# Reading an antibody interface on a winged helix protein, swap by swap

The starting design is an antibody Fv that sits across helices and a strand-flanked loop of its target, an ArnR1-like winged helix-turn-helix domain-containing protein from Desulfobacterales. All structures and binding outcomes here are computer predictions, not measurements.

Target sequence (possibly one domain of the protein): MSRDIKDIKKDILDQFRAIEGEENDVIPENWLIEEYLPFLNSFEKRDFEKAIKQLAAKGFLKYEMKGSVPKLKLTEKGANLIH

Starting design: VH: EVQLVESGGGLVQPGGSLRLSCAASGFNLEYYVMNWVRQAPGKGLEWVGEIYVKLFDYTTHYAESVKGRFTISRDDSKNSLYLQMNSLKTEDTAVYYCARLGTSKKDDPNSVLHKHPWGQGTTVTVSS VL: DIVMTQTPLSLSVTPGQPASISCKSSQSLLDSDGTNLLNWVLQKPGQSPQRLIYEASNRSSGVPDRFSGSGSGTDFTLKISRVEAEDVGVYYCMQSYYGYTFGQGTKLEIK

Backbone model:
């Protein structure tokens, strides 16, 4: 059973909840690269891109292109959402 | 074993073109920002450019010295990175490395994230 | 572009003695999460470069504890507490804050 975009958004926000995320906290890169993304099919990877963009457009996330992997950071608004 | 292998270097005249390849093994290239770095004979390391992952539309950035002449691309289905070099100059003579240059906050020796492989390099010589 | 300036450019050290290399950046490398995006890279003779230090002070796996990094913002230092023959090579600082930039390199030799 594939995940839809709502499921993917929930997975992302739940990972921030698991680390007790605060403003400027980055999603754990080990989880993202080794535990999450490799198990998505091509449609789910496209929906992951959409989910990130939608969360960013609503002001819950921001992302940076530094380093080997993208950094997905929680905003103040996002931190208020997950608490 | 995480490994990068460059190929395609050679001798070329000024104004010519050359295409370098980099084959990755032991990790899925598709998840990583990749870089080209060069080293002119007897000189230090110089960053050439980077290419981001599909999530960020394969965005590229280049050092000013190569901007407009070099193009980085990737084919994630072949686990390969490429450098197209056009309008070559004698100052482009160097050993060219592909590399993963990122940083990580986690020091786990078994994690692919903490391995920062460089290739062995391929030599480009630009001369008349 | 962020300019990285290393001093000294050459260093000749008696085995067992300490060595210190300075790296200055043209702008702060301190990220919003409190980490410094400064790395130290070693290229031993005839080898590809390898990372020694990341985030200014963290040793990469397999790097001996005689290597230590320090500093913040624009000023960074790599120290080797007791230089050994295997430490010869060229040391580079490299910023990863915006793109990448290497310092000029510091050649370490045994005298």
């Amino acid at each position: 059973m594939s995940r839809d975009i709502k499921d993917i958004k929930k997975d992302i926000l739940d990972q921030f909840r698991a680390i007790e995320g605060e403003e400027n906290d980055v999603i754990p890169e080990n989880w993202l690269i080794e535990e999450y993304l490799p198990f998505l099919n091509s449609f789910e990877k496209r929906d992951f891109e959409k989910a990130i963009k939608q969360l960013a457009a609503k002001g819950f996330l921001k992302y940076e292109m530094k380093g080997s992997v993208p950094k997905l950071k929680l905003t103040e608004k996002g931190a208020n959402l997950i608490h | 074993e995480v490994q990068l292998v460059e190929s395609g270097g050679g001798l070329v005249q000024p104004g010519g073109s050359l295409r370098l390849s980099c084959a990755a093994s032991g990790f899925n290239l598709e998840y990583y920002v990749m870089n080209w770095v060069r080293q002119a004979p007897g000189k230090g390391l110089e960053w050439v450019g980077e290419i981001y992952v599909k999530l960020f539309d394969y965005t590229t950035h280049y050092a000013e010295s190569v901007k407009g002449r070099f193009t980085i691309s990737r084919d994630d289905s072949k686990n390969s990175l490429y450098l197209q070099m056009n309008s070559l100059k004698t100052e482009d003579t160097a050993v060219y490395y592909c590399a993963r240059l990122g940083t990580s906050k986690k020091d786990d020796p078994n994690s692919v994230l903490h391995k920062h492989p460089w290739g062995q390099g391929t030599t480009v010589t630009v001369s008349s | 572009d962020i300019v990285m300036t290393q001093t000294p450019l050459s260093l000749s050290v008696t085995p067992g003695q300490p060595a210190s290399i300075s790296c200055k950046s043209s702008q702060s490398l301190l990220d919003s999460d409190g980490t410094n995006l400064l790395n130290w890279v070693l290229q031993k003779p005839g080898q590809s470069p390898q990372r020694l230090i990341y985030e200014a002070s963290n040793r990469s796996s397999g790097v001996p504890d005689r290597f230590s990094g320090s500093g913040s913002g624009t000023d960074f230092t790599l120290k080797i507490s007791r230089v050994e023959a295997e430490d010869v090579g060229v040391y580079y600082c490299m910023q990863s804050y915006y793109g990448y930039t290497f310092g000029q390199g510091t050649k370490l030799e045994i005298k």

Numbering is sequential along each chain and follows no antibody scheme. Binder residues are marked VH or VL, and the rest belong to the target.

In CDR-H1, VH Y31 lies against target I33, L37, P38 and K45, while VH V33 makes a backbone hydrogen bond with S68 in the target's loop. CDR-H2 covers E49, Y63, M65 and P70, and CDR-H3 meets the helix running through E29 and E34. The light chain gathers mainly around K66. This design is the current lead as we begin, and each variant is built on, and compared with, the lead of the moment.

## CDR-H2, CDR-L1 and the middle of CDR-H3

Q: What does VH L55R + VL D31E do?

A: The modelled interface deteriorates sharply. In the lead, VH L55 rests against target E49, and VL D31 forms salt bridges with K66 and K73. The new charges look complementary, but the variant has no reliable pose, and neither swap can be blamed alone.

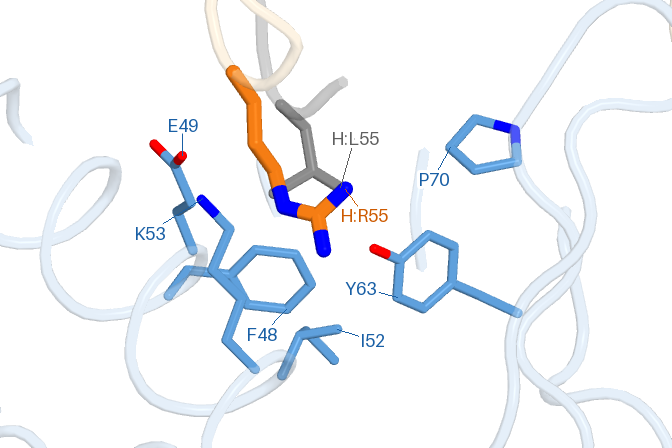
VH L55R laid onto the lead's pose near target E49, I52 and Y63, with the old side chain gray, the new one orange and target residues blue. Dashes in these pictures mark polar contacts in a single prediction; some don't hold up in repeat predictions, and the text doesn't count them.

Q: How does VH D108N, which removes a negative charge from CDR-H3, fare?

A: It makes the modelled interface deteriorate. The aspartate has no consistent target partner and the variant's placement is uncertain, so contacts offer no explanation.

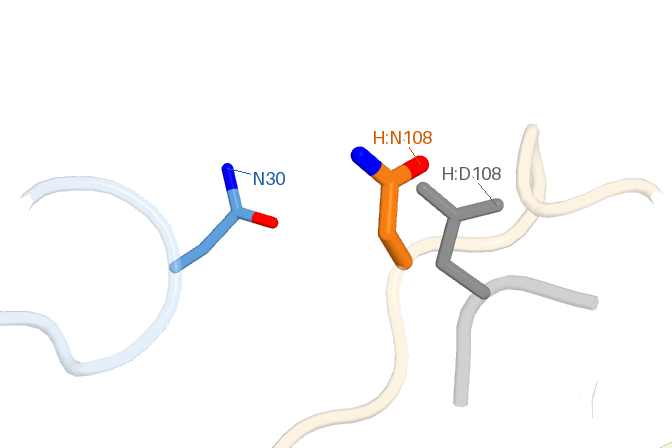
VH D108N laid onto the lead's pose, with target N30.

Q: And removing a positive charge nearby, with VH K106S?

A: The modelled interface improves greatly, and this variant becomes the current lead. Lysine and serine both merely graze target N30. Elsewhere, VH Y32 gains contact with S68, VH K54 reaches E49, and VH V33 trades packing against S68 for M65. VH Y31 lets go of P38, and VH Y52 loses its hydrogen bond to M65. Shedding a long, charged side chain may let the loops settle differently.

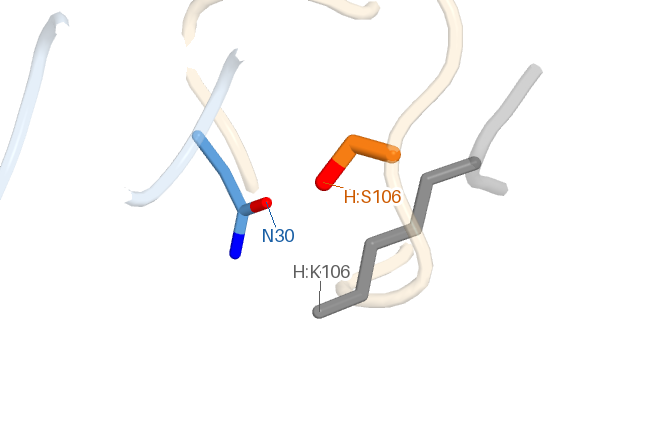
VH K106S beside target N30.

Q: What does VH D108N do in this new background?

A: The modelled interface is essentially unchanged. VH D108 now lies near the like-charged target E34, which the asparagine only brushes. Any relief from repulsion brings no evident gain, so the lead keeps its aspartate.

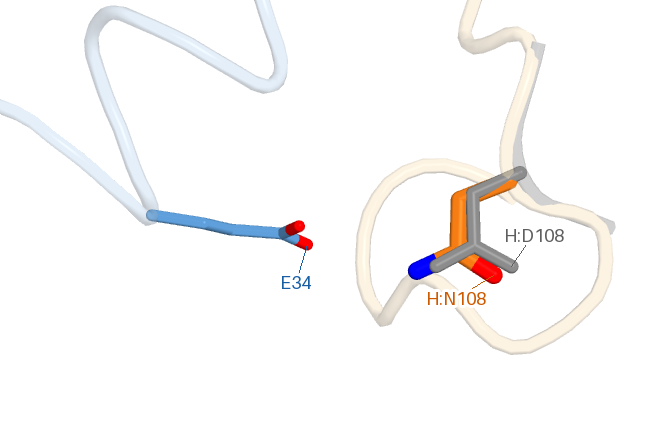
VH D108N beside target E34.

## CDR-H1, CDR-H3 and their neighbours

Q: What happens with VH Y32G in CDR-H1?

A: A large deterioration of the modelled interface follows. The tyrosine leans on target S68 and V69, and the variant finds no dependable pose. Glycine removes that packing surface and may also loosen the loop.

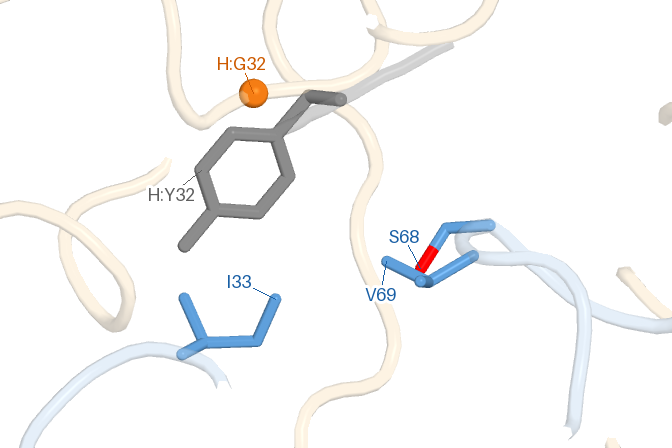
VH Y32G with target I33, S68 and V69.

Q: How about VH N28F + L113D, spanning CDR-H1 and CDR-H3?

A: The modelled interface deteriorates badly. VH N28 hardly reaches target K45, whereas VH L113 nestles among E29, N30, I33 and V69. An aspartate there would plausibly lose hydrophobic packing and repel E29, but the pose is uncertain and the swaps are not separated.

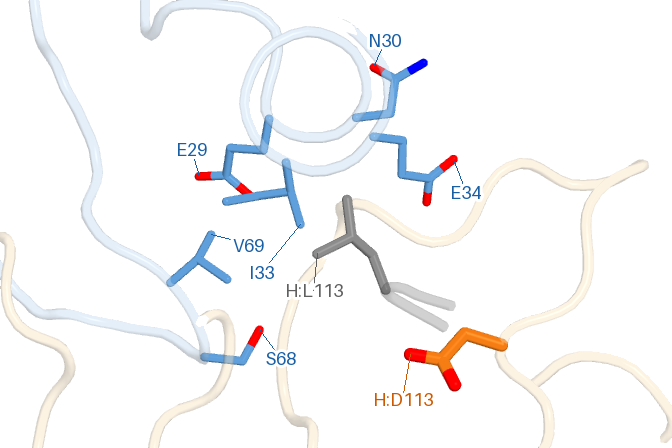
VH L113D laid onto the lead's pose among target E29, N30, I33 and V69.

Q: What comes of VH S111K in CDR-H3?

A: Here the modelled interface deteriorates steeply. The serine hydrogen-bonds to target E34, while the lysine simply lies against it with no salt bridge. Hydrogen bonds from VH T103 and S104 to target S68, and from VH K105 to target E29, also disappear. The longer side chain seems to disturb the loop despite its complementary charge.

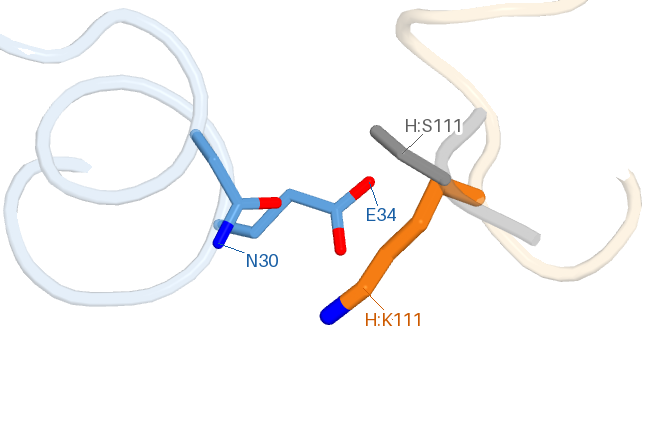
VH S111K with target N30 and E34.

Q: Where does VH Y31F + G102S take the design?

A: To a much deteriorated modelled interface. VH F31 still covers target I33 and L37 but lacks the hydroxyl that bonded to K45. VH S102 hydrogen-bonds to the backbone of G67 and S68, which glycine only skimmed, and VL D33 gains a salt bridge with K71. Yet the hydrogen bonds of VH T103, S104 and K105 vanish again. That loss may outweigh the gains, though neither swap is isolated.

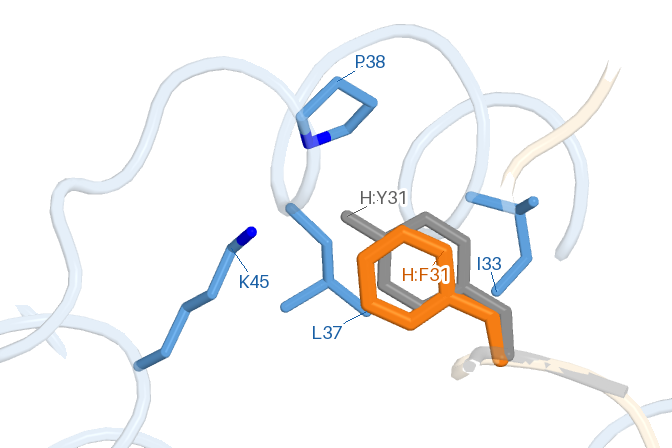
VH Y31F among target I33, L37, P38 and K45.

Q: What about changing two tyrosines, with VH Y32F + Y52R?

A: The modelled interface deteriorates severely. VH Y32 normally contacts target S68 and V69, and VH Y52, in CDR-H2, contacts M65. Arginine may be a poor substitute for a ring beside methionine, but there is no trustworthy pose, and the hydroxyl lost from VH Y32 could matter too.

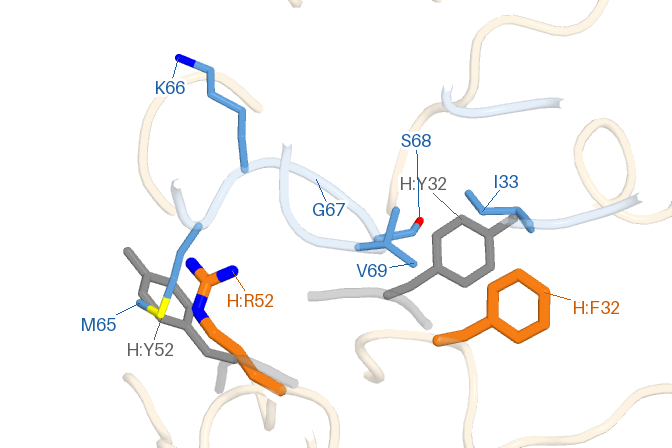
VH Y32F + Y52R with target M65, S68 and V69.

Q: How does CDR-H3 respond to VH G102Y + S104D?

A: With a major deterioration of the modelled interface. VH G102 sits lightly against target G67 and S68, and VH S104 hydrogen-bonds to E29 and S68. The variant cannot be placed reliably, though crowding by tyrosine and repulsion between aspartate and E29 are both plausible.

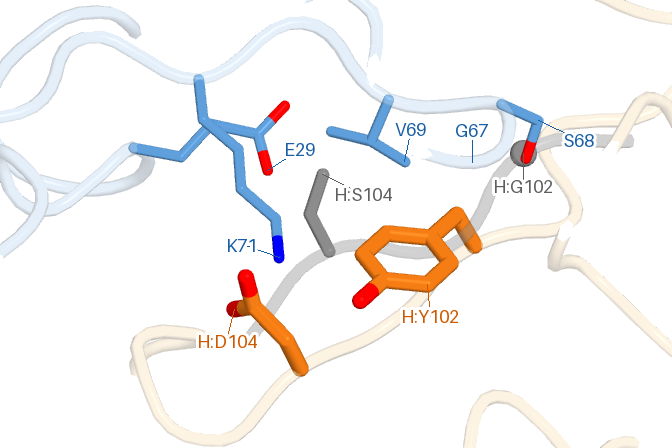
VH G102Y + S104D near target E29, G67 and S68.

Q: What is the effect of two asparagines, VH Y32N + G102N?

A: The modelled interface again deteriorates strongly, with no settled pose. One swap removes the ring lying on target S68 and V69, and the other adds a side chain beside G67 and S68. Either could spoil the fit around this loop.

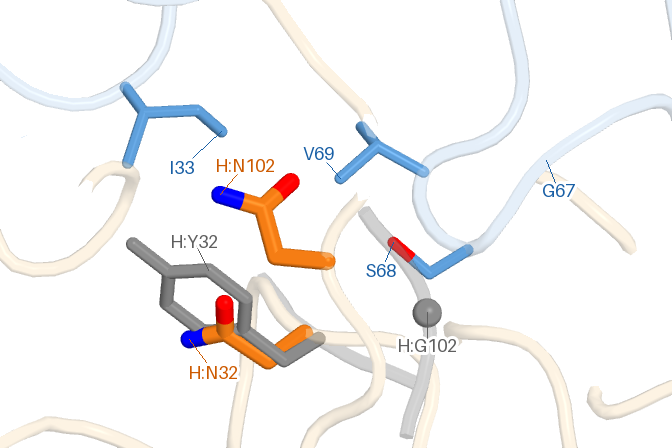
VH Y32N + G102N with target G67, S68 and V69.

## CDR-L3 and CDR-H3

Q: What does VL S96E, in CDR-L3, bring?

A: The modelled interface improves, and the swap joins VH K106S in the current lead. The serine has no lasting target contact, and the glutamate only brushes G67. Meanwhile VH V33 regains its packing against S68, and VH S106 settles onto N30. The benefit may be indirect, since no new salt bridge appears.

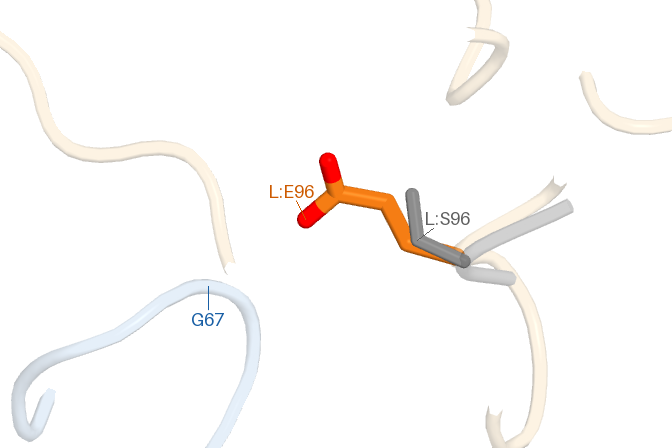
VL S96E beside target G67.

Q: What if CDR-H3 carries VH L113Y?

A: The modelled interface deteriorates markedly. Leucine contacts target E29, N30 and V69. Tyrosine exchanges N30 for I33 and adds a hydrogen bond to E29, which hardly explains the drop. Together with the earlier aspartate variant, this suggests a site suited to a medium-sized nonpolar side chain.

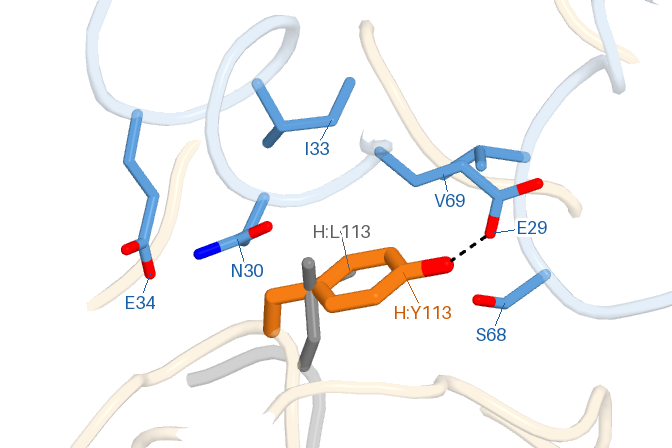
VH L113Y among target E29, N30, I33 and V69.

Q: And VH S104L, in the same loop?

A: This swap makes the modelled interface deteriorate heavily. Serine's hydrogen bond to target S68 gives way to leucine packing against E29, and the binder shifts. VH L113 picks up I33, but VH Y32 leaves S68 and V69, VH V33 leaves M65, and VL D31 approaches the like-charged E64. The small polar residue probably helps hold the binder in register.

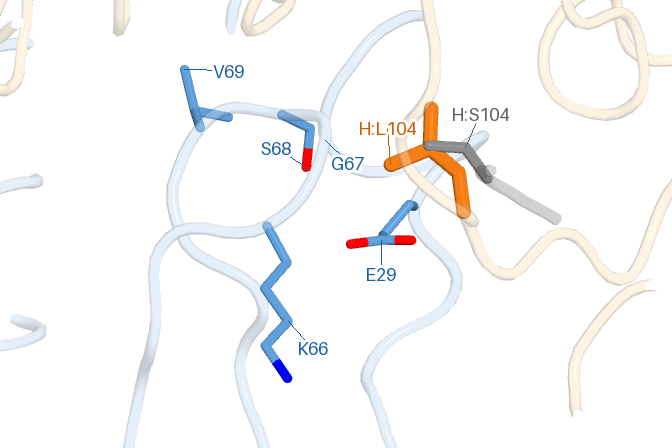
VH S104L with target E29, S68 and V69.

## CDR-H1 and CDR-H2

Q: How does VH Y31F + V33A turn out?

A: The modelled interface improves, and both swaps enter the current lead. VH F31 keeps target I33, L37 and P38, and packs against K45 in place of the hydrogen bond. VH A33 preserves valine's contacts with M65 and S68, including the backbone bond, while VH L113 moves from V69 to I33. Neither swap earns the credit alone, but phenylalanine's acceptance here casts suspicion on VH G102S in the earlier pairing.

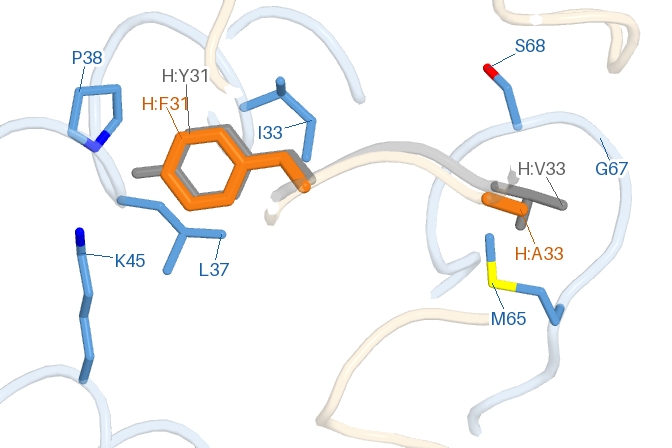
VH Y31F + V33A with target I33, L37, K45, M65 and S68.

Q: What follows from VH L55K + G102T?

A: The modelled interface deteriorates drastically. By now VH L55 fits among target E49, I52, Y63 and P70, and the backbone of VH G102 hydrogen-bonds to S68. A charge in that largely hydrophobic patch or a branched residue replacing glycine could be responsible, but no credible pose emerges.

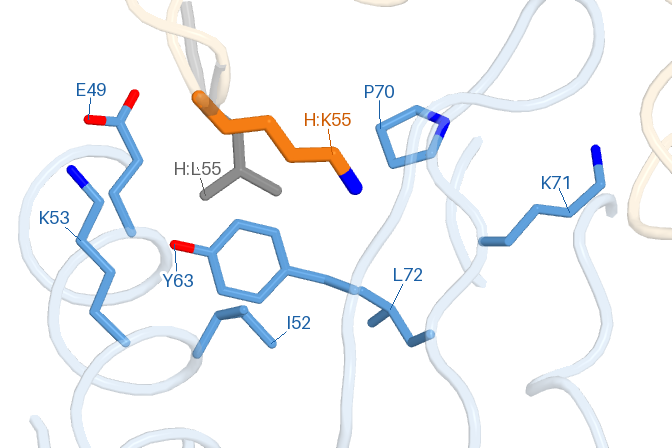
VH L55K laid onto the lead's pose among target E49, I52, Y63 and P70.

Q: What does VH F56H do in CDR-H2?

A: The modelled interface holds roughly steady, and the lead keeps phenylalanine. Histidine retains target Y63, E64 and M65 while losing P70, so a smaller, more polar ring appears adequate.

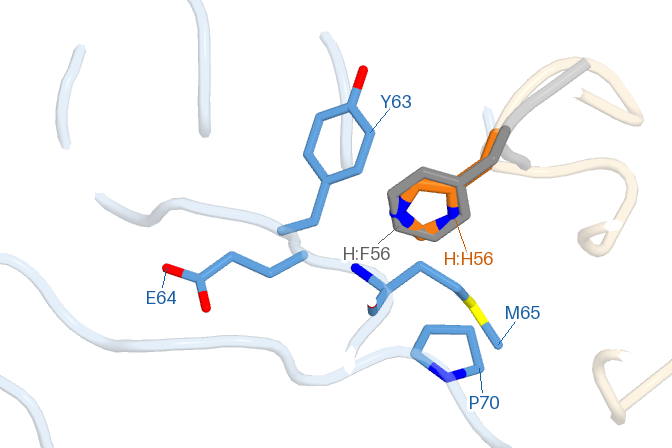
VH F56H with target Y63, E64, M65 and P70.

Q: How does VH Y52F compare?

A: It leaves the modelled interface about level and is not carried forward. Both rings rest on target M65, suggesting that the hydroxyl adds little in this lead.

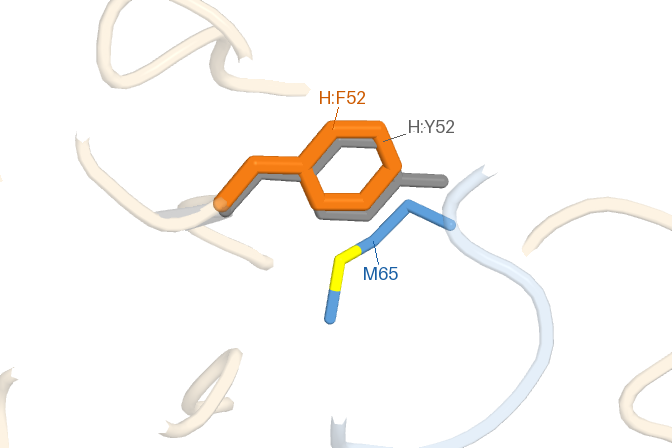
VH Y52F beside target M65.

## What this target wants from a binder

The best design overall carries VH Y31F + V33A + K106S and VL S96E. Its modelled interface is greatly improved over the start and is predicted with confidence.

Final design: VH: EVQLVESGGGLVQPGGSLRLSCAASGFNLEFYAMNWVRQAPGKGLEWVGEIYVKLFDYTTHYAESVKGRFTISRDDSKNSLYLQMNSLKTEDTAVYYCARLGTSKSDDPNSVLHKHPWGQGTTVTVSS VL: DIVMTQTPLSLSVTPGQPASISCKSSQSLLDSDGTNLLNWVLQKPGQSPQRLIYEASNRSSGVPDRFSGSGSGTDFTLKISRVEAEDVGVYYCMQEYYGYTFGQGTKLEIK

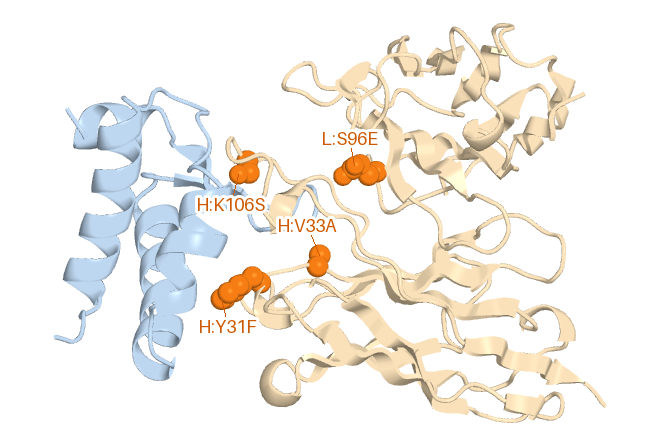
The whole final complex, with the target pale blue, the binder pale orange and side chains that differ from the start as orange spheres.

The predictions favor a close grip on the target loop from M65 to P70. Target S68 is the hub, hydrogen-bonding with the backbone of VH A33, G102 and T103, and with VH S104, where a small polar residue is preferred to leucine. Rings at VH 32, 52 and 56 surround this loop, with phenylalanine tolerated at VH 52 and histidine at VH 56.

On the helices, the favored design uses nonpolar side chains at VH F31, L55 and L113, plus a short hydrogen bond donor, VH S111, facing target E34. Salt bridges pair VH E30 with target K45, VH K54 with target E49, and VL D31 with target K66. At the margins, the predictions prefer serine to lysine at VH 106 and glutamate to serine at VL 96.

They disfavor the bulkier replacements tried at VH 104, 111 and 113. Every variant that replaces VH Y32 or G102, or puts a positive charge at VH 55, also fares much worse, although the evidence at VH 102 and 55 comes only from paired swaps. Above all, the predictions argue against adding an opposite charge or an extra hydrogen bond at the expense of the existing fit around target S68.